User: The target is a peptidylprolyl isomerase from the TACK group: MSTKYGNIVIKFRDDVAPKTVANFEKLAKSGFYDGTIFHRIMPGFVIQGGDPNTKSGSRDTWGTGDAGYTIPPEFSNLKHTKYMVSMARGSDINSASSQFFIVLGDAPWLDGKYTIFGEVISGQDIVDKIASIKTDSSTNQPLDPNEARMDKVAIQSSGTQSPTATNTSSSVIGIK

The starting minibinder is: MVKLSEKTRRMLRRQLRGFGVLHEDRDDFAQFAHNVLGYTEEEAEQVADQFAEMVAEYERELAQ

Structure prediction before any mutation:
Amino acid sequence: MSTKYGNIVIKFRDDVAPKTVANFEKLAKSGFYDGTIFHRIMPGFVIQGGDPNTKSGSRDTWGTGDAGYTIPPEFSNLKHTKYMVSMARGSDINSASSQFFIVLGDAPWLDGKYTIFGEVISGQDIVDKIASIKTDSSTNQPLDPNEARMDKVAIQSSGTQSPTATNTSSSVIGIK
Amino acid sequence: MVKLSEKTRRMLRRQLRGFGVLHEDRDDFAQFAHNVLGYTEEEAEQVADQFAEMVAEYERELAQ
């Protein structure tokens, strides 16, 4: 993920959430996430993004967008601790689609109820800067959306030829 | 008795409409209210009951 503040690098946990990771990779590679906004910012809790409506829709539609399909839950024993990356969903546990969140503080009440699919391994300071952006207190939307935009979401595949690049079975994503 | 503010109620109802990190379980919402919204444990229990009522109302609206 590339941001106004630099790159956020997420290590995927495809060991516990393979379908969720595959879906995120597919969306990222197609440019689906490029230009989306972290539209819900709650310091000490989460920052949430991945809504295509944040690219072209009115603020009234932010939070309701999806990929046009859902993915199954992949709950695990991973804990929602700071810098874990998890899928947002509606009330139906089968409703996860494209929206995701980065955890900013321990949230054990989410454990086993949301699919954790990655963790931030670089750019944690950038996540914290985004978490400090001024927001509208009634919507938690950033007042200046450009400060919370993911300009590019890219996938770096571990090559079969590079042991140091593949030793964690993860892909590196720059979120801008 | 502590009540959810009207601003907080609007925010929560908006979250029910879309995608988010929803706290539909009354006890989960109480933890969220205490740890994130800054309520005391007693206040968190009171607002959790109010939130559960909001969820039930929303679910009835969807069934219409």
């Amino acid at each position: 993920m590339s941001t106004k503040y630099g790159n956020i690098v997420i290590k995927f946990r495809d060991d516990v959430a393979p379908k969720t990771v595959a879906n995120f990779e597919k969306l990222a590679k197609s440019g689906f996430y490029d230009g989306t906004i972290f539209h819900r910012i709650m310091p000490g809790f989460v920052i949430q993004g991945g809504d295509p409506n944040t690219k072209s829709g009115s603020r009234d539609t932010w939070g309701t967008g999806d990929a046009g399909y859902t993915i199954p839950p992949e709950f695990s024993n991973l804990k929602h601790t700071k810098y874990m990356v998890s899928m947002a969903r509606g009330s139906d546990i089968n409703s996860a689609s494209s929206q995701f969140f980065i955890v900013l503080g321990d949230a054990p009440w989410l454990d086993g109820k949301y699919t954790i699919f990655g963790e931030v391994i670089s750019g944690q300071d950038i996540v914290d800067k985004i978490a400090s952006i001024k927001t509208d207190s009634s919507t938690n939307q950033p007042l200046d959306p450009n400060e919370a935009r993911m300009d590019k979401v890219a996938i770096q595949s571990s090559g079969t030829q590079s042991p140091t690049a593949t030793n964690t079975s993860s892909s590196v994503i720059g979120i801008k | 008795m502590v009540k959810l503010s009207e601003k907080t109620r609007r925010m929560l109802r908006r979250q029910l409409r879309g995608f988010g990190v929803l706290h539909e379980d009354r006890d989960d919402f109480a933890q969220f209210a205490h740890n994130v919204l800054g309520y005391t444990e007693e206040e968190a229990e009171q607002v959790a009951d109010q939130f559960a009522e909001m969820v039930a109302e929303y679910e009835r609206e969807l069934a219409q």

All structures and outcomes here are inferred from computed predictions, not measured. What does the binder mutation pair p.Lys7Glu + p.Gln31Met do?

Expert: Lys7, in the binder's first helix, rests against target Ser137 and Ser138, and Gln31, in the second, against target Trp109. The variant ranks about level with the start, which remains the working design. Glu7 hydrogen-bonds to Ser137 and Met31 still meets Trp109, so comparable contacts seem to replace the old ones.

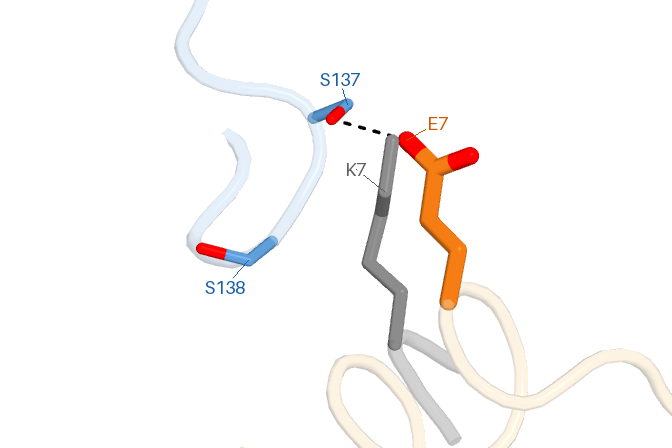
p.Lys7Glu beside Ser137 and Ser138, with the old side chain gray, the new one orange and target residues blue. Here and below, any dashes link polar atoms that lie close in one sampled model; the description keeps to bonds found in a majority of the models.

User: What about p.Lys7Glu + p.Gly20Asp?

Expert: Lys7 touches those same serines, while Gly20, in the binder's loop, forms a backbone-to-backbone hydrogen bond with target Arg89. Expected affinity is essentially unchanged. Glu7 again bonds to Ser137, and Asp20 swaps the backbone bond for a salt bridge with target Arg40, perhaps an even trade.

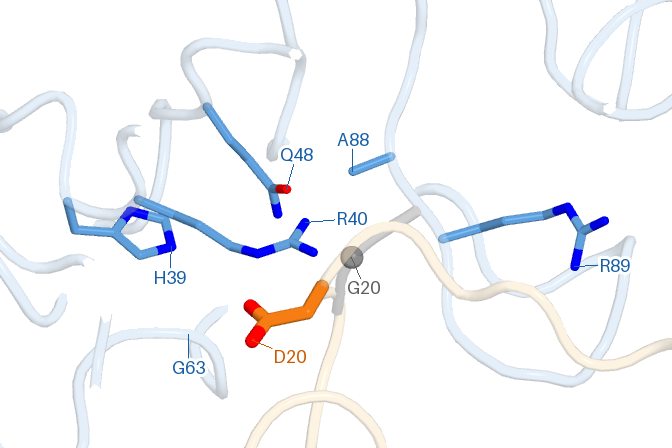
p.Gly20Asp among target Arg40, Gln48 and Arg89.

User: And p.Lys7Tyr + p.Gly18Leu?

Expert: Lys7 lies on the serines, and loop residue Gly18 only grazes target Gly63, Thr64, Arg89 and Gly90. This step scores below the working design. No reliable pose emerges; the loop may need glycine's flexibility, but tyrosine could also be responsible.

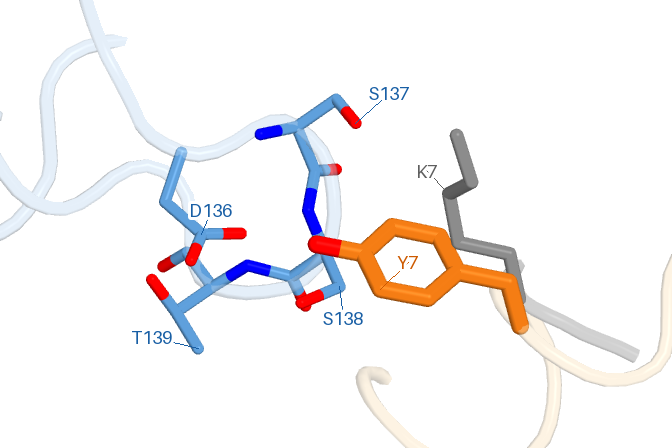
p.Lys7Tyr laid onto the earlier pose, near target Ser137 and Ser138.

User: How does p.Lys7Arg + p.Arg14Met fare?

Expert: In the first helix, Lys7 meets the serines and Arg14 hydrogen-bonds to the backbone of target Arg59 and Trp62. The ranking hardly moves. Arg7 keeps the serine contacts and Met14 merely brushes target Ser138, suggesting that Arg14's bonds add little.

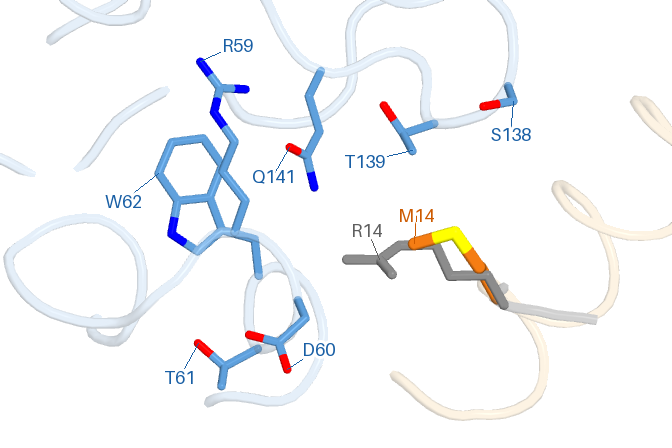
p.Arg14Met with target Arg59, Trp62 and Ser138.

User: What happens with p.Arg14Phe + p.Phe32Met?

Expert: Arg14 makes those backbone bonds, and Phe32, in the second helix, sits against target Met42, Phe45 and Trp109. Predicted stability stays about the same. Phe14 reaches target Thr139, but Met32 misses Met42, and binder Leu22 and Asp28 lose their packing against target Ser91 and Trp109, respectively. Gains and losses may cancel.

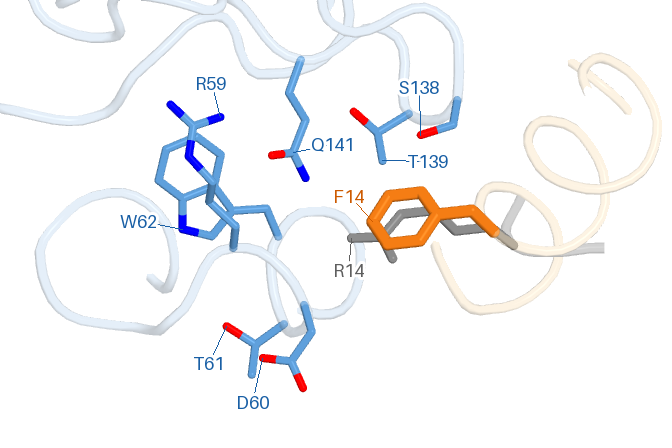
p.Arg14Phe with target Arg59, Trp62 and Thr139.

User: And p.Arg14Phe + p.Gln15Asn?

Expert: Arg14 bonds to the target backbone, while its neighbor Gln15 touches and hydrogen-bonds to target Arg40. This pair ranks better and becomes the working design. Phe14 lies against target Thr139. Asn15 still touches Arg40 but bonds to target Asn140, which binder Met11 now contacts too. The shorter amide may seat the helix better, though neither mutation is tested alone.

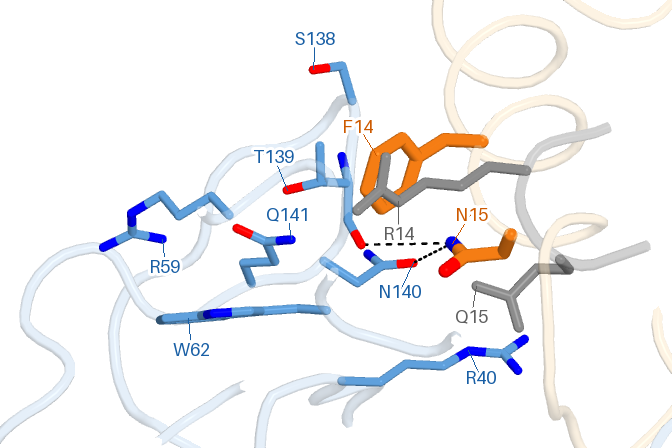
p.Arg14Phe + p.Gln15Asn near target Arg40, Thr139 and Asn140.

User: What does p.Leu22Met + p.Asp25Ile do?

Expert: In the loop, Leu22's backbone bonds to target Tyr114, and Asp25 scarcely reaches target Lys113. The mutations are expected to reduce affinity. Without a dependable pose, contacts cannot explain why.

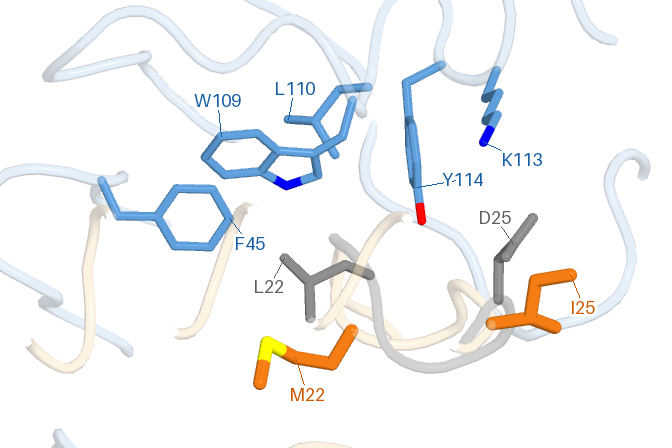
p.Leu22Met + p.Asp25Ile with target Trp109, Lys113 and Tyr114.

User: How about p.Glu24Arg + p.Asp25Gly?

Expert: Loop residue Glu24 forms a salt bridge with target Arg89 and bonds to the backbone of target Ser91; Asp25 skims Lys113. The variant scores about the same and is not kept. Arg24 sits near the like-charged Arg89 but bonds to target Tyr114, which binder Leu22 releases, and binder His23 gains a bond to Ser91. The rearrangement plausibly offsets the repulsion.

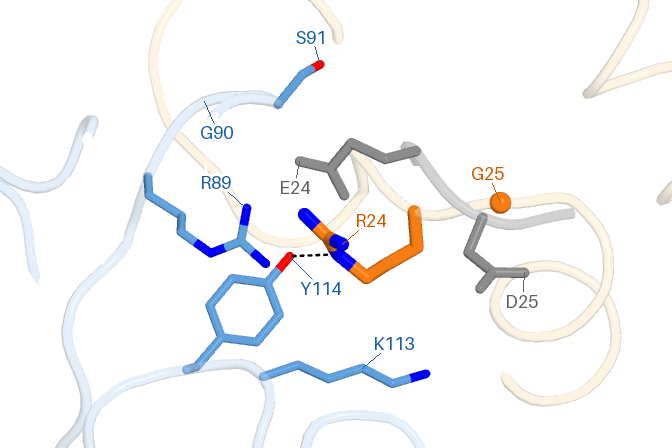
p.Glu24Arg + p.Asp25Gly among target Arg89, Lys113 and Tyr114.

User: And p.Asn15Ala + p.Phe32Ala?

Expert: Asn15 contacts target Arg40 and Asn140, and Phe32 covers target Met42, Phe45 and Trp109. This step is predicted to destabilize the complex greatly. The binder's placement becomes uncertain, possibly because alanine can supply neither the hydrogen bond nor the hydrophobic bulk.

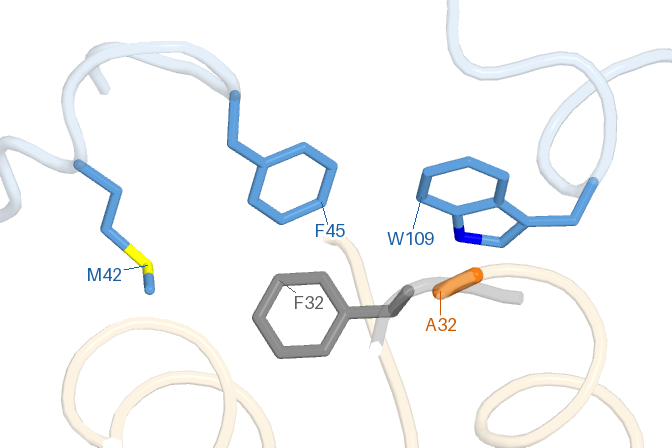
p.Phe32Ala with target Met42, Phe45 and Trp109.

User: What about p.Met11Arg + p.Glu24Met?

Expert: Met11, in the first helix, touches target Met42, Ser138 and Asn140, while Glu24 engages target Arg89 and Ser91. The variant scores far above the working design and replaces it. Arg11 lies along Ser138 and Asn140, and Met24 reaches target Trp109. Binder His23 settles against target Gly90 and Ser91, bonding to the latter's backbone, while Leu22 loses its bond to target Tyr114. New hydrophobic packing may help, but the two mutations' shares are unknown.

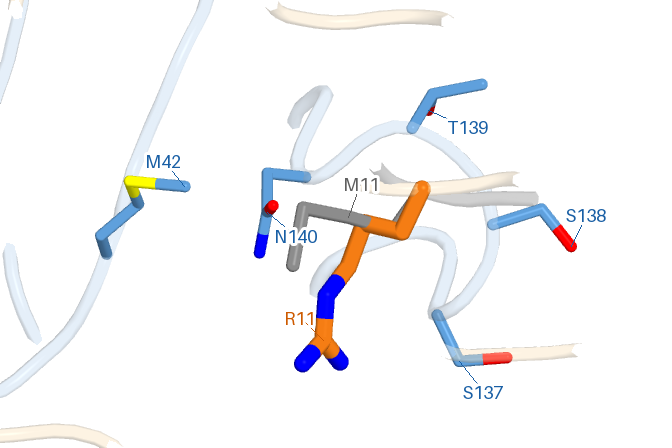
p.Met11Arg near target Met42, Ser138 and Asn140.

User: How does p.Phe14Arg + p.Gly20Asp compare?

Expert: Phe14 rests on target Thr139, and Gly20 bonds to the backbone of target Arg89. The pair ranks far worse, with no trustworthy pose. Arg14 and Asp20 are tolerated together in the second step, so their cost probably depends on the surrounding sequence.

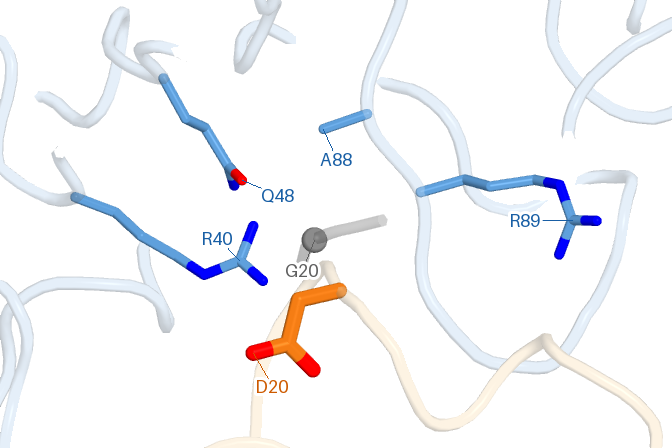
p.Gly20Asp with target Arg40, Gln48 and Arg89.

User: And p.Arg17Trp + p.Phe32Glu?

Expert: Loop residue Arg17 bonds to the backbone of target Asp60 and touches target Thr64; Phe32 meets target Phe45 and Trp109. This is expected to reduce affinity sharply. The pose is unresolved, but a carboxylate likely suits that aromatic patch poorly, and losing Arg17's bond may add to the cost.

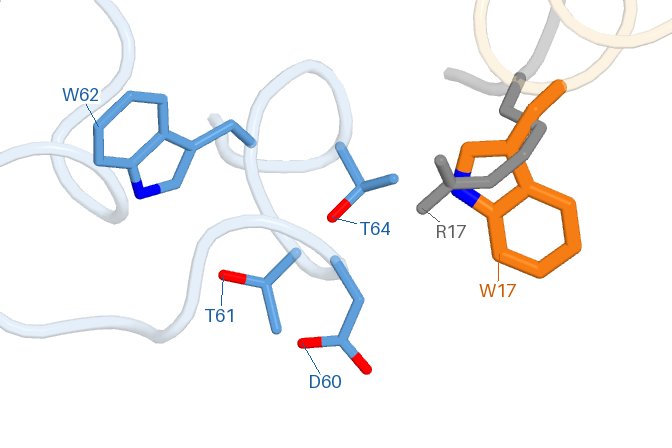
p.Arg17Trp laid onto the earlier pose, near target Asp60 and Thr64.

User: What does p.His23Ile + p.Gln31Pro do?

Expert: His23 contacts target Gly90, Ser91 and Tyr114, and Gln31 leans on target Trp109. The variant scores far below the working design. Ile23 keeps the backbone bond to Tyr114 but loses the Ser91 bond and the Gly90 contact. Pro31 still touches Trp109, though proline may strain the helix.

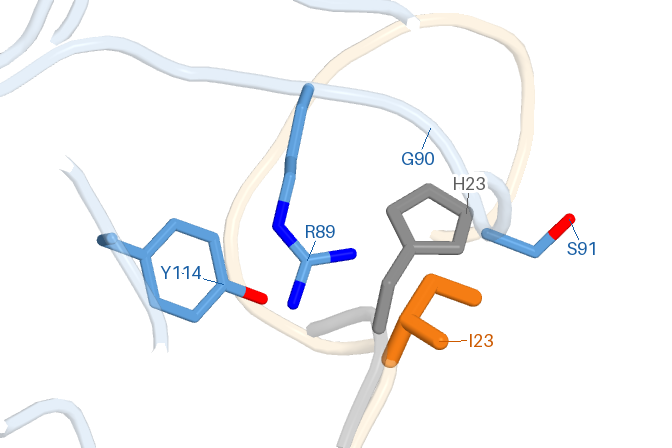
p.His23Ile beside target Gly90, Ser91 and Tyr114.

User: How about p.Lys7Leu + p.Phe32Val?

Expert: Lys7 now only brushes target Ser137, while Phe32 meets target Phe45 and Trp109. The ranking is about even, so the working design stays. Leu7 lies against target Ser137 and Ser138, and Val32 retains only Trp109. A smaller hydrophobic residue appears tolerable, unless Leu7 is compensating.

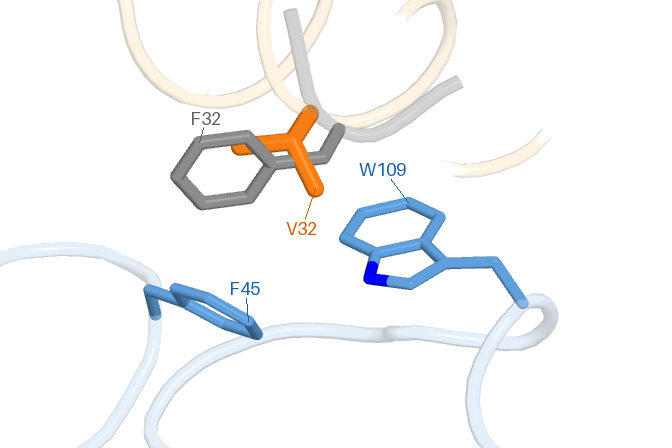
p.Phe32Val with target Phe45 and Trp109.

User: And p.Val21Ile + p.Asp28Gly?

Expert: Loop residue Val21 nestles among target Phe45, Phe101, Leu110 and Tyr114. Asp28, in the second helix, touches target Trp109 and forms a salt bridge with target Lys113. The pair is predicted to destabilize the complex strongly. Ile21 trades Leu110 and Tyr114 for target Val46, and Gly28 barely reaches Trp109. Binder Asp25 takes over the salt bridge, so a poorer pocket fit or a floppier helix may be the cause.

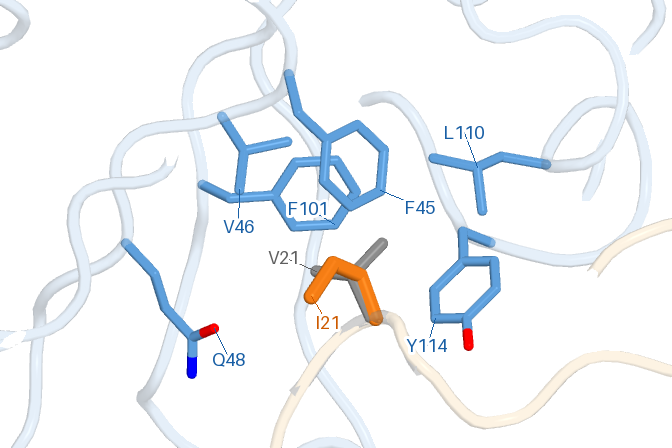
p.Val21Ile among target Phe45, Val46, Phe101 and Leu110.

User: What happens with p.Asn15Gln + p.Phe19Ala?

Expert: Asn15 bonds to target Arg40, Thr139 and Asn140. Loop residue Phe19 bonds through its backbone to target Arg40, Gln48 and Gly63, and lies against target Thr64, Gly65, Asp66, Arg89 and Gln99. This step ranks far worse and yields no credible pose. Alanine may leave a cavity, and the longer amide may fit less well.

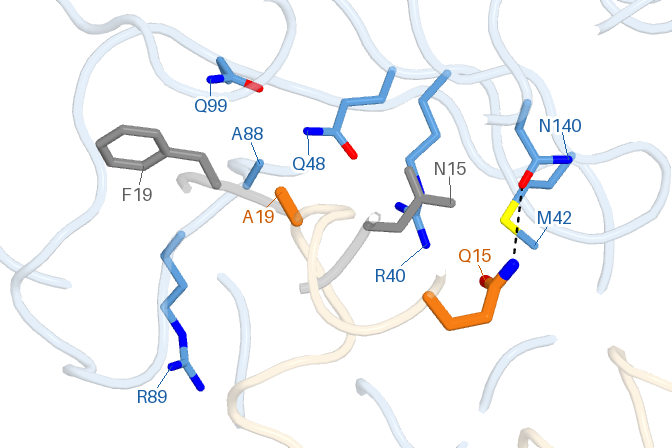
p.Asn15Gln + p.Phe19Ala with target Arg40, Arg89, Gln99 and Asn140.

User: And p.His23Ile + p.Asp28Glu?

Expert: His23 bonds to target Ser91 and Tyr114, and Asp28 engages target Trp109 and Lys113. A large reduction in affinity is expected. Glu28 preserves its predecessor's contacts, whereas Ile23 touches target Gly90 and Ser91 without the hydrogen bonds. Both Ile23 variants lose the Ser91 bond, which implicates histidine's polar ring without isolating it.

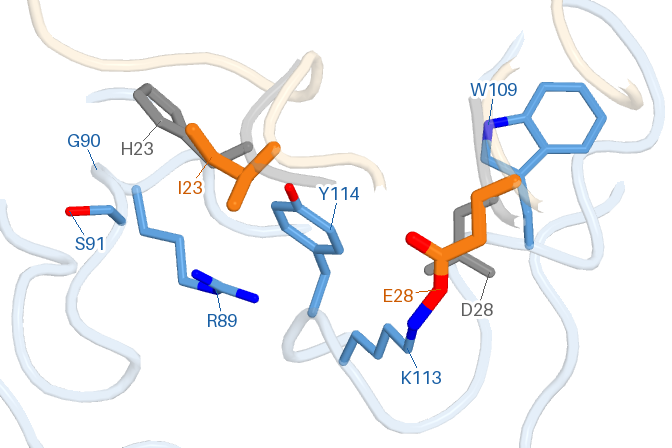
p.His23Ile + p.Asp28Glu near target Ser91, Trp109 and Lys113.

User: What about p.Phe19Gln + p.Met24Ile?

Expert: Phe19 spans target Thr64 through Asp66, Arg89 and Gln99, and Met24 touches target Trp109. The pair is expected to enhance affinity and becomes the working design. Gln19 keeps backbone bonds to target Gln48 and Gly63 and still meets Arg89 and Gln99, while Ile24 only grazes the target. These sparser contacts do not explain the gain, though glutamine may suit the polar surroundings.

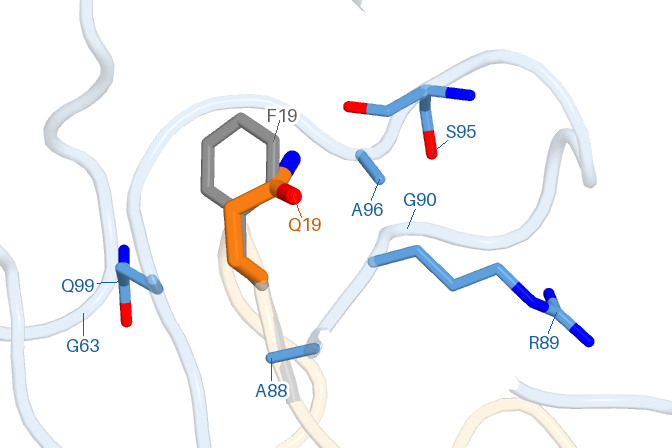
p.Phe19Gln among target Gly63, Arg89 and Gln99.

User: And p.Phe32Val + p.Val36Asn?

Expert: Both second-helix residues rest on target Phe45 and Trp109, and Phe32 also reaches target Met42. The variant scores far below the working design and cannot be placed reliably. Since Val32 is tolerated earlier, the likelier cause is polar Asn36, or weakening both hydrophobic positions together.

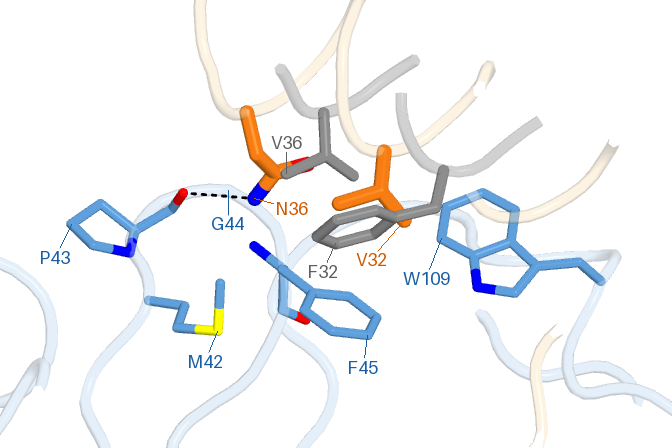
p.Phe32Val + p.Val36Asn with target Met42, Phe45 and Trp109.

User: Which design ranks best overall?

Expert: The one carrying p.Met11Arg + p.Arg14Phe + p.Gln15Asn + p.Phe19Gln + p.Glu24Ile ranks far better than the start and has a confidently predicted interface: MVKLSEKTRRRLRFNLRGQGVLHIDRDDFAQFAHNVLGYTEEEAEQVADQFAEMVAEYERELAQ

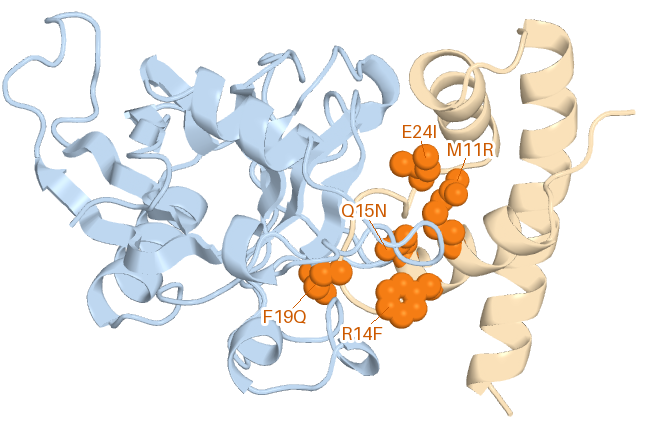
The final complex, with the target pale blue, the binder pale orange and side chains that differ from the start as orange spheres.

User: What does this target want from a binder?

Expert: The mutations come in pairs, so single-position preferences are inferences. In the binder's first helix, the predictions favor Arg11, aromatic Phe14 and the short amide of Asn15 against target Ser137 through Gln141. Position 7 accepts glutamate, arginine or leucine as well as lysine.

In the loop, they favor Gln19 and Gly20 making backbone bonds to target Gln48, Gly63 and Arg89, compact Val21 among target Phe45, Phe101 and Leu110, and His23 bonding to target Ser91. In the second helix, they favor an acid at position 28 beside target Lys113 and hydrophobic side chains at 32 and 36 over target Phe45 and Trp109.

The lower-ranked pairs argue against alanine or glutamate at binder position 32, asparagine at 36, isoleucine at 21 or 23, alanine at 15 or 19, bulky hydrophobic replacements at 17 or 18, and glycine or proline within the second helix.